Interviewer: The target is a fasciclin family protein from Bacteroidota.

Target sequence: MKYPTILVCLFFTLCFSLSAQEITTANSPLVGASGESIVNSTANSKNHQTLLAVMRATDLEELLDQSGPFTVFAPSDRAFENLSGKSVKDLLDPKNKKELKDLLTYHIVAGYISASKILKAMCRGKGKATFTTVQGDTITATMKGIDIILTDSFGNKATIVVADSNQKNGVIHEIDSVILPGKI

Starting minibinder: MRESELLENLFLYLLRKALRRDGKDLDDYPYDLTYDEDTGTFTLTTPDYTITITINDEEPSEETLEEAAEQIAEAMGISDPEAVYRDLYDFFAD

Modelled complex:
Amino acid sequence: MKYPTILVCLFFTLCFSLSAQEITTANSPLVGASGESIVNSTANSKNHQTLLAVMRATDLEELLDQSGPFTVFAPSDRAFENLSGKSVKDLLDPKNKKELKDLLTYHIVAGYISASKILKAMCRGKGKATFTTVQGDTITATMKGIDIILTDSFGNKATIVVADSNQKNGVIHEIDSVILPGKI
Amino acid sequence: MRESELLENLFLYLLRKALRRDGKDLDDYPYDLTYDEDTGTFTLTTPDYTITITINDEEPSEETLEEAAEQIAEAMGISDPEAVYRDLYDFFAD
């Protein structure tokens, strides 16, 4: 050993002894304290222009700008391009507005849910955490290696690629795939 | 997955996240993380440091989390120990 051993005493609550997966609203000193809204952050992003268009097409932009707190699992523009068989133009067709609204709200969970809180919930849920979306269906978070994987109602998977983009009214986690609700 | 493997991956996730904030990547560092169930002890070994983390049933104080965050940040070359503290706080605090 070349250097002195750094002794760090971390006290863990035994994660697997707790039964309920629950996202606590425990005091996080800086989440939501300052910065721009979820909508403004999305609008300023190079990688989320399709998500912004979806917010506008569903008439949810004002809600997401003025209310909260929200956790948004934000597909990148590339994730939308990979969505099975649909062009962005087809997705945004006004005839699809109800379906698109269900899709958008399936990517939203109420509250400030940081990556650490997702991990805590998985620890308490014996490797699995379940979140009820604003749309009403659930998403499931698990680990694959050192990646957080979201599983939708059909078993499709999305990876959180950029976590904890903190905004004044919530937090954005970028995902690499669009997730789908089971009910429309 | 075993509880020890889950806990190892959770720590590695948070460590990778903190390194990426500095434009670094966990894959760029030679490290080893092991867990000893008999002692409740994680050992993180880097070329320059060995960090030992012992788990017990007591909830950690904010002071303990701050000290841990500073030591982890120093050992791993992370520029913002307060960000490490927030990750630990959100994970451990009720």

Designer: Every structure and outcome here is a computed prediction, and no binding has been measured.

Interviewer: What happens with p.Leu10Phe + p.Phe42Ala + p.Asp90Asn?

Designer: It scores far below the starting design, which remains the baseline. Binder Leu10 touches target Leu119, Cys123 and Met143, whereas Phe10 keeps only Leu119. Asn90 loses the aspartate's hydrogen bond to target Ser114. Position 42 makes no lasting contact, though removing its ring might loosen the fold. Any of the three could be responsible.

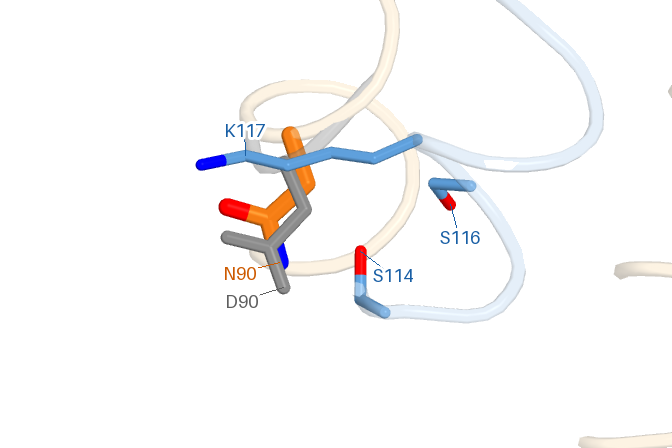
p.Asp90Asn near target Ser114, Ser116 and Lys117, with the old binder overlaid on the new pose: old side chain gray, new orange, target residues blue. Dashes in these pictures mark polar contacts in a single prediction; the text counts only contacts that most of the models share.

Interviewer: And p.Leu14Thr?

Designer: That falls far below the baseline. Leu14, in the binder's first helix, rests against target Leu119. Threonine loses that contact and the binder shifts, suggesting that a shorter, more polar side chain cannot fill the space.

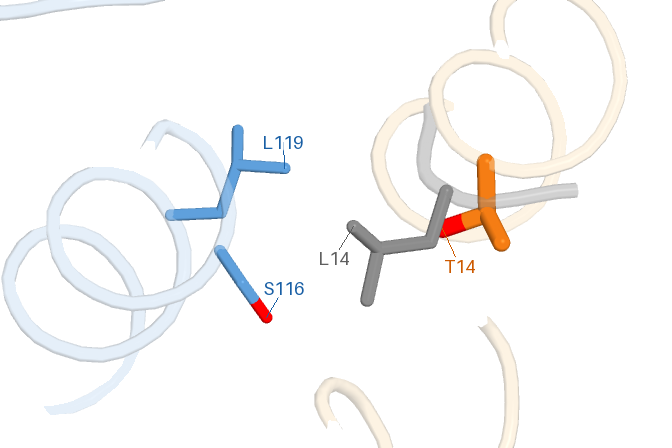
p.Leu14Thr with target Ser116 and Leu119.

Interviewer: How does p.Tyr35Phe + p.Phe92Ala fare?

Designer: It scores above the baseline and replaces it. Position 35 has no stable target contact either way. In the third helix, Ala92 gives up the ring's packing against target Phe11 and Phe12, while binder Ile53 and Leu88 now reach Phe12. The pose moves, but neither replacement can be credited alone.

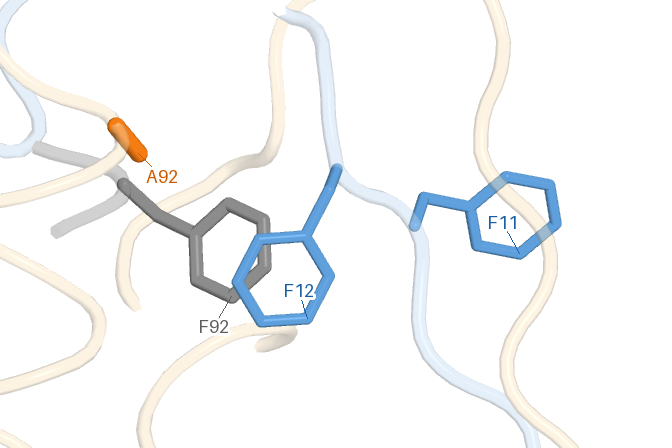
p.Phe92Ala with target Phe11 and Phe12.

Interviewer: What about p.Leu10Phe + p.Glu59Leu + p.Glu62Arg?

Designer: This lands below the baseline. Phe10 adds target Met122, Cys123 and Met143 to the leucine's Leu119 contact, but binder Asn9 stops packing against target Gly145. The ring may displace the helix, although the other replacements, both without lasting contacts, could matter too.

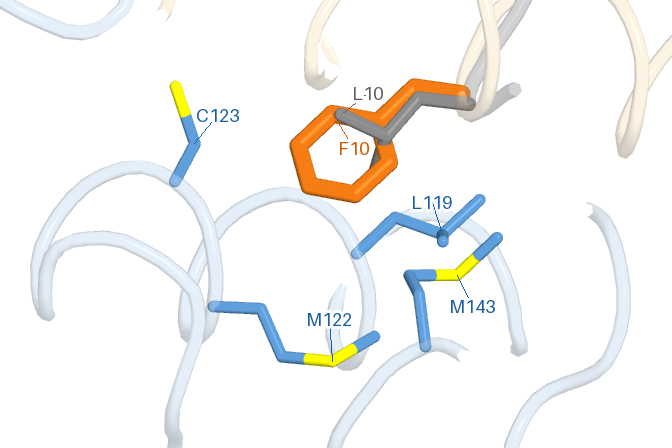
p.Leu10Phe with target Leu119, Met122, Cys123 and Met143.

Interviewer: And p.Ile55Gln + p.Glu59Pro?

Designer: The pair scores about level, so the baseline stays. Gln55 lies against target Phe12 as isoleucine does, and Pro59 only grazes target Phe11. These binder loop positions seem tolerant.

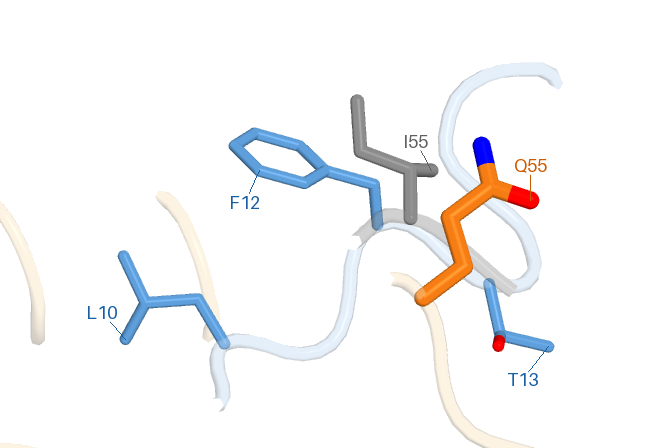
p.Ile55Gln with target Leu10, Phe12 and Thr13.

Interviewer: Where does p.Leu14Met + p.Ile53Phe + p.Gln71Arg land?

Designer: Far below the baseline. Met14 only brushes target Leu119, Phe53 loses isoleucine's contacts with target Leu10 and Phe12, and Arg71 drops a marginal contact. Looser packing at 14 would fit the threonine result, but it isn't isolated here.

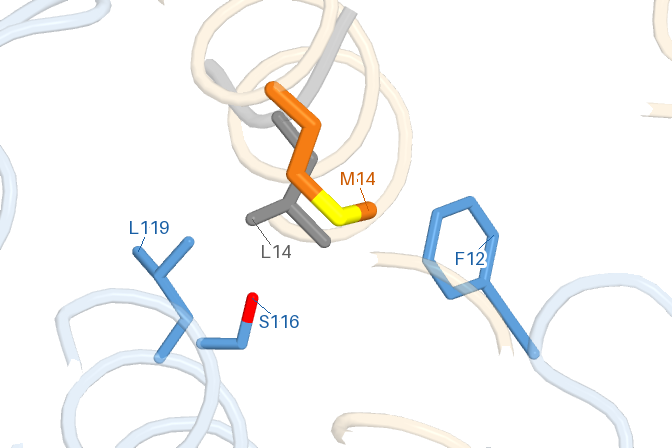
p.Leu14Met with target Phe12, Ser116 and Leu119.

Interviewer: What does p.Leu14Gln do?

Designer: It scores far below the baseline, even though Gln14 still meets target Leu119 and adds a hydrogen bond to Ser116. That bond probably cannot repay burying a polar amide. Taken together, the variants suggest this spot needs leucine's shape and hydrophobicity.

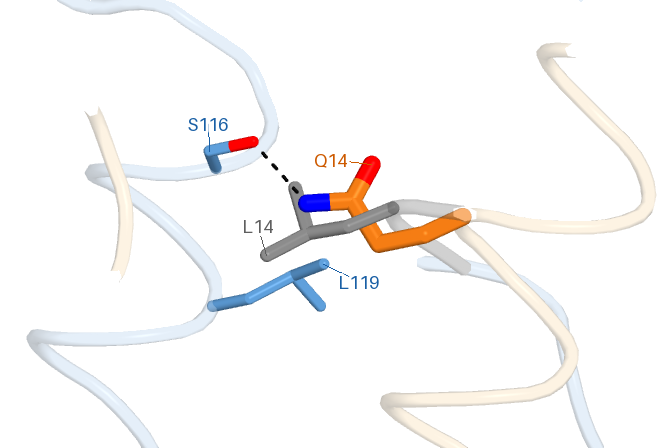
p.Leu14Gln with target Ser116 and Leu119.

Interviewer: And p.Leu10Ala?

Designer: This scores above the baseline and is carried forward. Alanine still touches target Leu119, while binder Asn9 and Tyr13 gain target Met143, and binder Asp90 gains a hydrogen bond to target Ser28. A small side chain plausibly lets the helix settle so that its neighbors fit better.

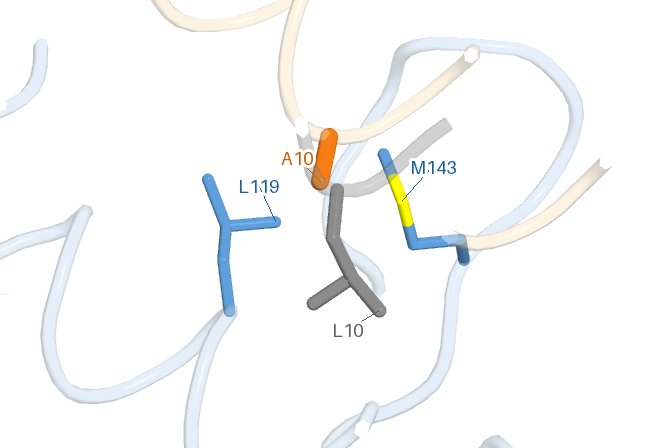
p.Leu10Ala with target Leu119 and Met143.

Interviewer: What comes of p.Ile53Val + p.Glu59Ser?

Designer: It roughly ties, leaving the baseline in place. On the binder's third strand, Val53 keeps target Leu10 and adds Val8, while Ser59 sits closer against target Phe11. Binder Asp90 loses its bond to target Ser28, with no evident net cost.

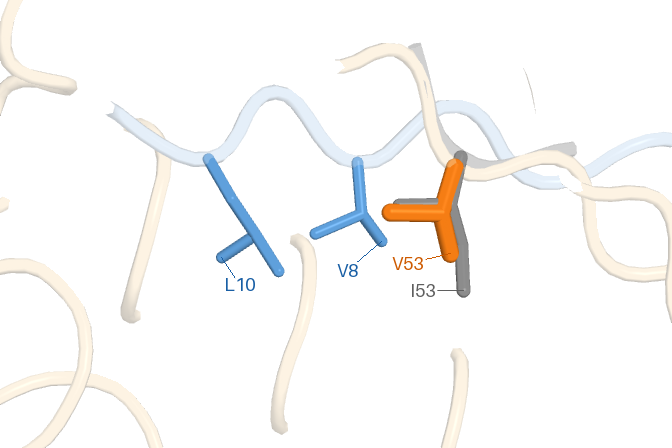
p.Ile53Val with target Val8 and Leu10.

Interviewer: How about p.Tyr13Phe?

Designer: It scores about the same and isn't adopted. The ring stays against target Ala115, Leu119 and Ile148, exchanging Met143 for Ala163. This hydrophobic patch apparently has little need of the hydroxyl.

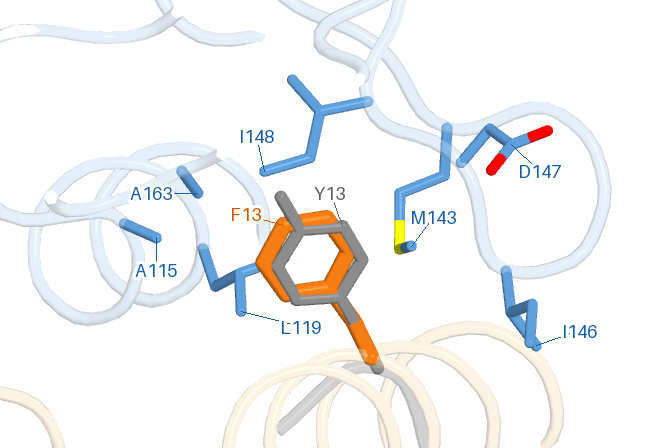
p.Tyr13Phe with target Ala115, Leu119, Met143, Ile148 and Ala163.

Interviewer: And p.Leu6Gln + p.Tyr13Glu + p.Tyr49Phe?

Designer: That drops far below the baseline, with no reliable placement of the binder. In the baseline, Leu6 covers target Cys123, Gly127 and Met143, Tyr13 fills its hydrophobic patch, and Tyr49 merely skims target Pro4. Making two packing residues polar is the likely cause.

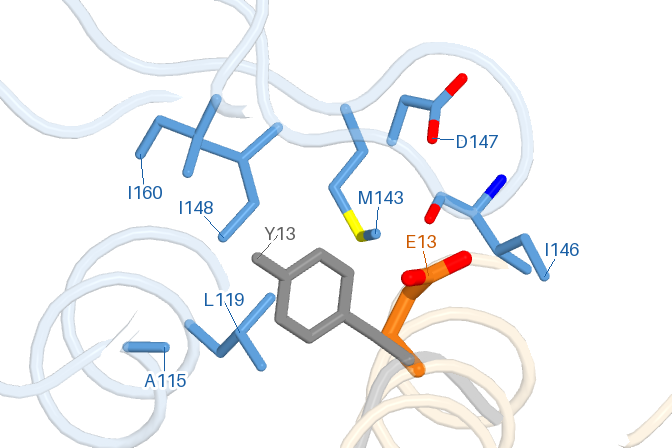
p.Tyr13Glu overlaid on the earlier design's pose, with target Ala115, Leu119, Met143 and Ile148.

Interviewer: What about p.Arg16His + p.Asp48Phe?

Designer: The result is below the baseline. Binder Arg16 forms a salt bridge with target Asp147 and a hydrogen bond to the backbone of Ile146. Histidine, shorter and mostly neutral, keeps only the packing against Ile146. Position 48 stays peripheral, so the lost polar contacts are the likelier explanation.

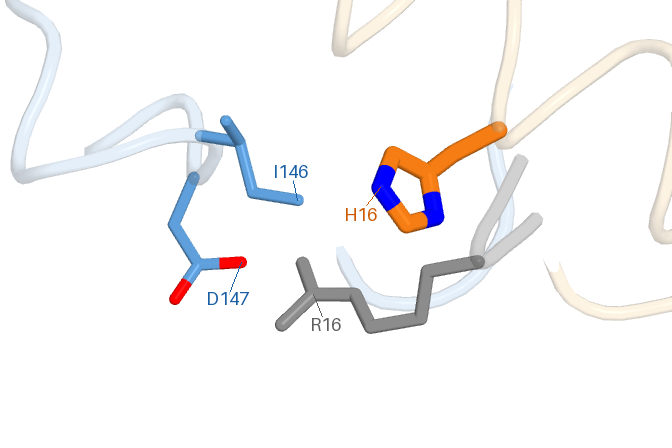
p.Arg16His with target Ile146 and Asp147.

Interviewer: How does p.Leu7Lys + p.Ala10Phe + p.Ile55Val score?

Designer: Far below the baseline. Lys7 and Val55 roughly preserve their predecessors' contacts. Phe10 again reaches target Met122, Cys123 and Met143, but binder Met1 and Asn9 lose Met143, and binder Leu6 loses Cys123. The ring may crowd out its neighbors, though it never appears as a lone replacement.

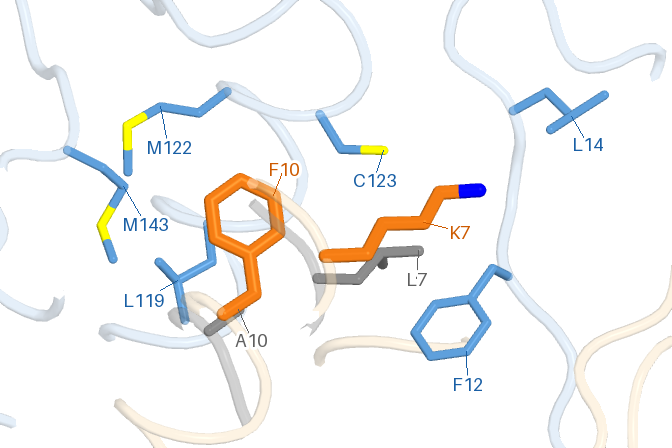
p.Ala10Phe and p.Leu7Lys with target Leu119, Met122, Cys123 and Met143.

Interviewer: And p.Leu7Met + p.Tyr49Lys + p.Asp90Glu?

Designer: Scoring above the baseline, this takes its place. Flexible Met7 settles against target Cys123, which leucine hardly reaches. Lys49 has no lasting contact. Glu90 keeps hydrogen bonds to target Ser114 and Lys120 but loses Ser28 and Lys117. The methionine's packing may help, but the credit cannot be divided.

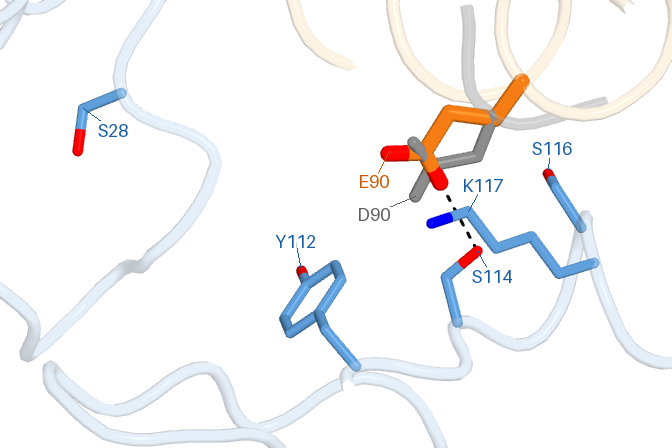
p.Asp90Glu with target Ser28, Ser114 and Lys117.

Interviewer: What happens with p.Tyr13Glu + p.Arg16Ile + p.Arg86Lys?

Designer: It scores far below the baseline and yields no dependable pose. Glu13 would put a charge against target Leu119 and Ile148, and Ile16 cannot form a salt bridge with target Asp147. Binder Arg86 is marginal to begin with, so those two look more suspect.

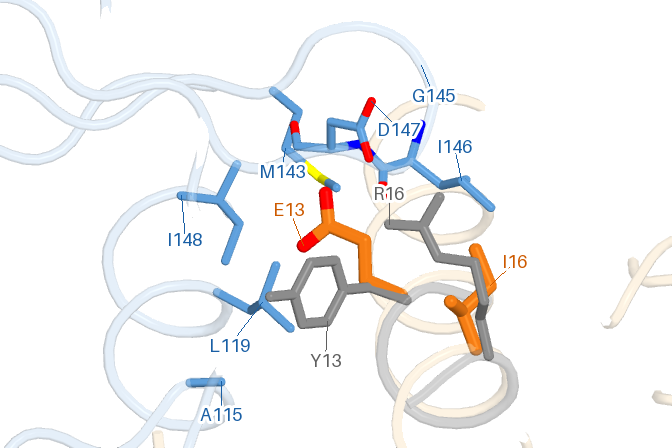
p.Tyr13Glu and p.Arg16Ile overlaid on the earlier design's pose, with target Leu119, Ile146, Asp147 and Ile148.

Interviewer: And p.Glu82Arg + p.Asp87Glu + p.Ala93Gln?

Designer: This comes in far below the baseline. Position 82 has no stable contact, and Gln93 keeps its backbone bond to target Lys120. Glu87, like aspartate, bonds to target Ser116 and sits near the like-charged Asp164. Binder Glu90 loses its bond to Lys120, but such modest changes don't explain so large a drop.

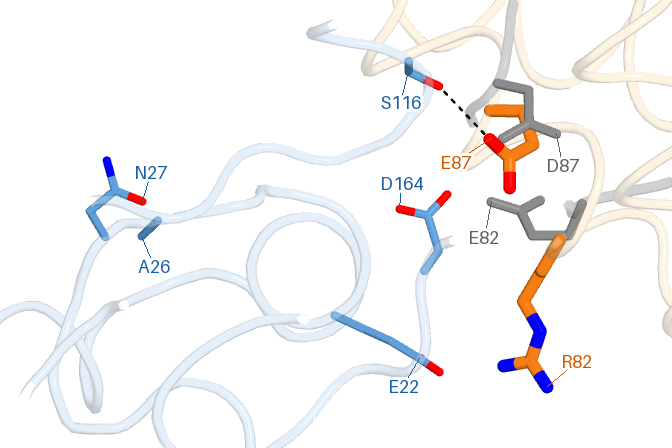
p.Asp87Glu and p.Glu82Arg with target Asn27, Ser116 and Asp164.

Interviewer: What about p.Met1Gln + p.Tyr13Phe + p.Glu66Arg?

Designer: It scores about even, and the baseline stands. Phe13 holds target Leu119, Ile148 and Ala163, trading Met143 for Ala115. Positions 1 and 66 have little or no contact before or after.

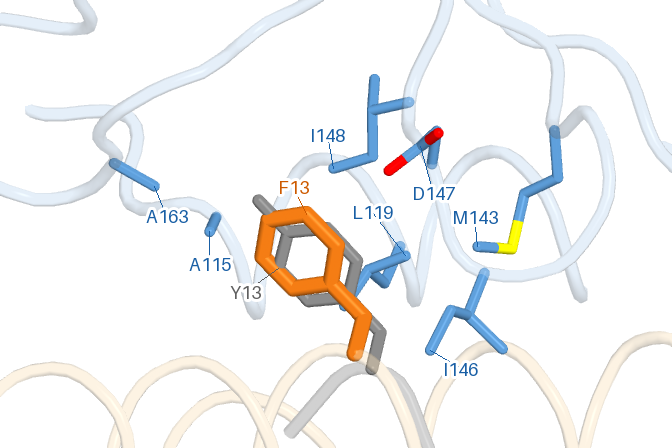
p.Tyr13Phe with target Ala115, Leu119, Met143, Ile148 and Ala163.

Interviewer: Which design is best overall?

Designer: The one carrying p.Leu7Met + p.Leu10Ala + p.Tyr35Phe + p.Tyr49Lys + p.Asp90Glu + p.Phe92Ala. It scores far above the start, with a confidently predicted interface.

Final sequence: MRESELMENAFLYLLRKALRRDGKDLDDYPYDLTFDEDTGTFTLTTPDKTITITINDEEPSEETLEEAAEQIAEAMGISDPEAVYRDLYEFAAD

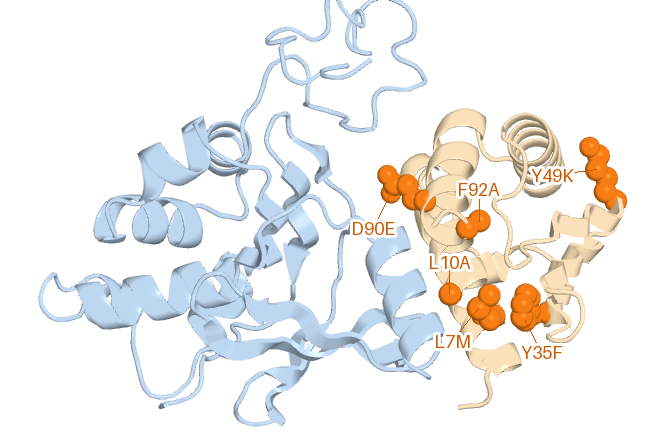
The final complex, target pale blue and binder pale orange, with side chains that differ from the start as orange spheres.

Interviewer: What does this target want from a binder?

Designer: The predictions favor a helix lying across target Leu119, Cys123, Met143 and Ile148. On the binder, that means hydrophobic residues at 6 and 7, small alanine at 10, an aromatic ring at 13 and leucine at 14. Alongside, binder Asn9 bonds to the backbone of target Gly145, while Arg16 and Lys17 pair with target Asp147 and Asp164.

At the binder's other end, Phe91 packs against target Leu119, Lys120 and Cys123, and acidic residues at 87, 90 and 94 meet target Ser116, Ser114 and Arg124. Early contacts with the target's N-terminal stretch drop out of the final interface.

The predictions argue against polar replacements at 14 and, less directly since those came in combinations, against bulk at 10, negative charge at 13 and losing arginine at 16.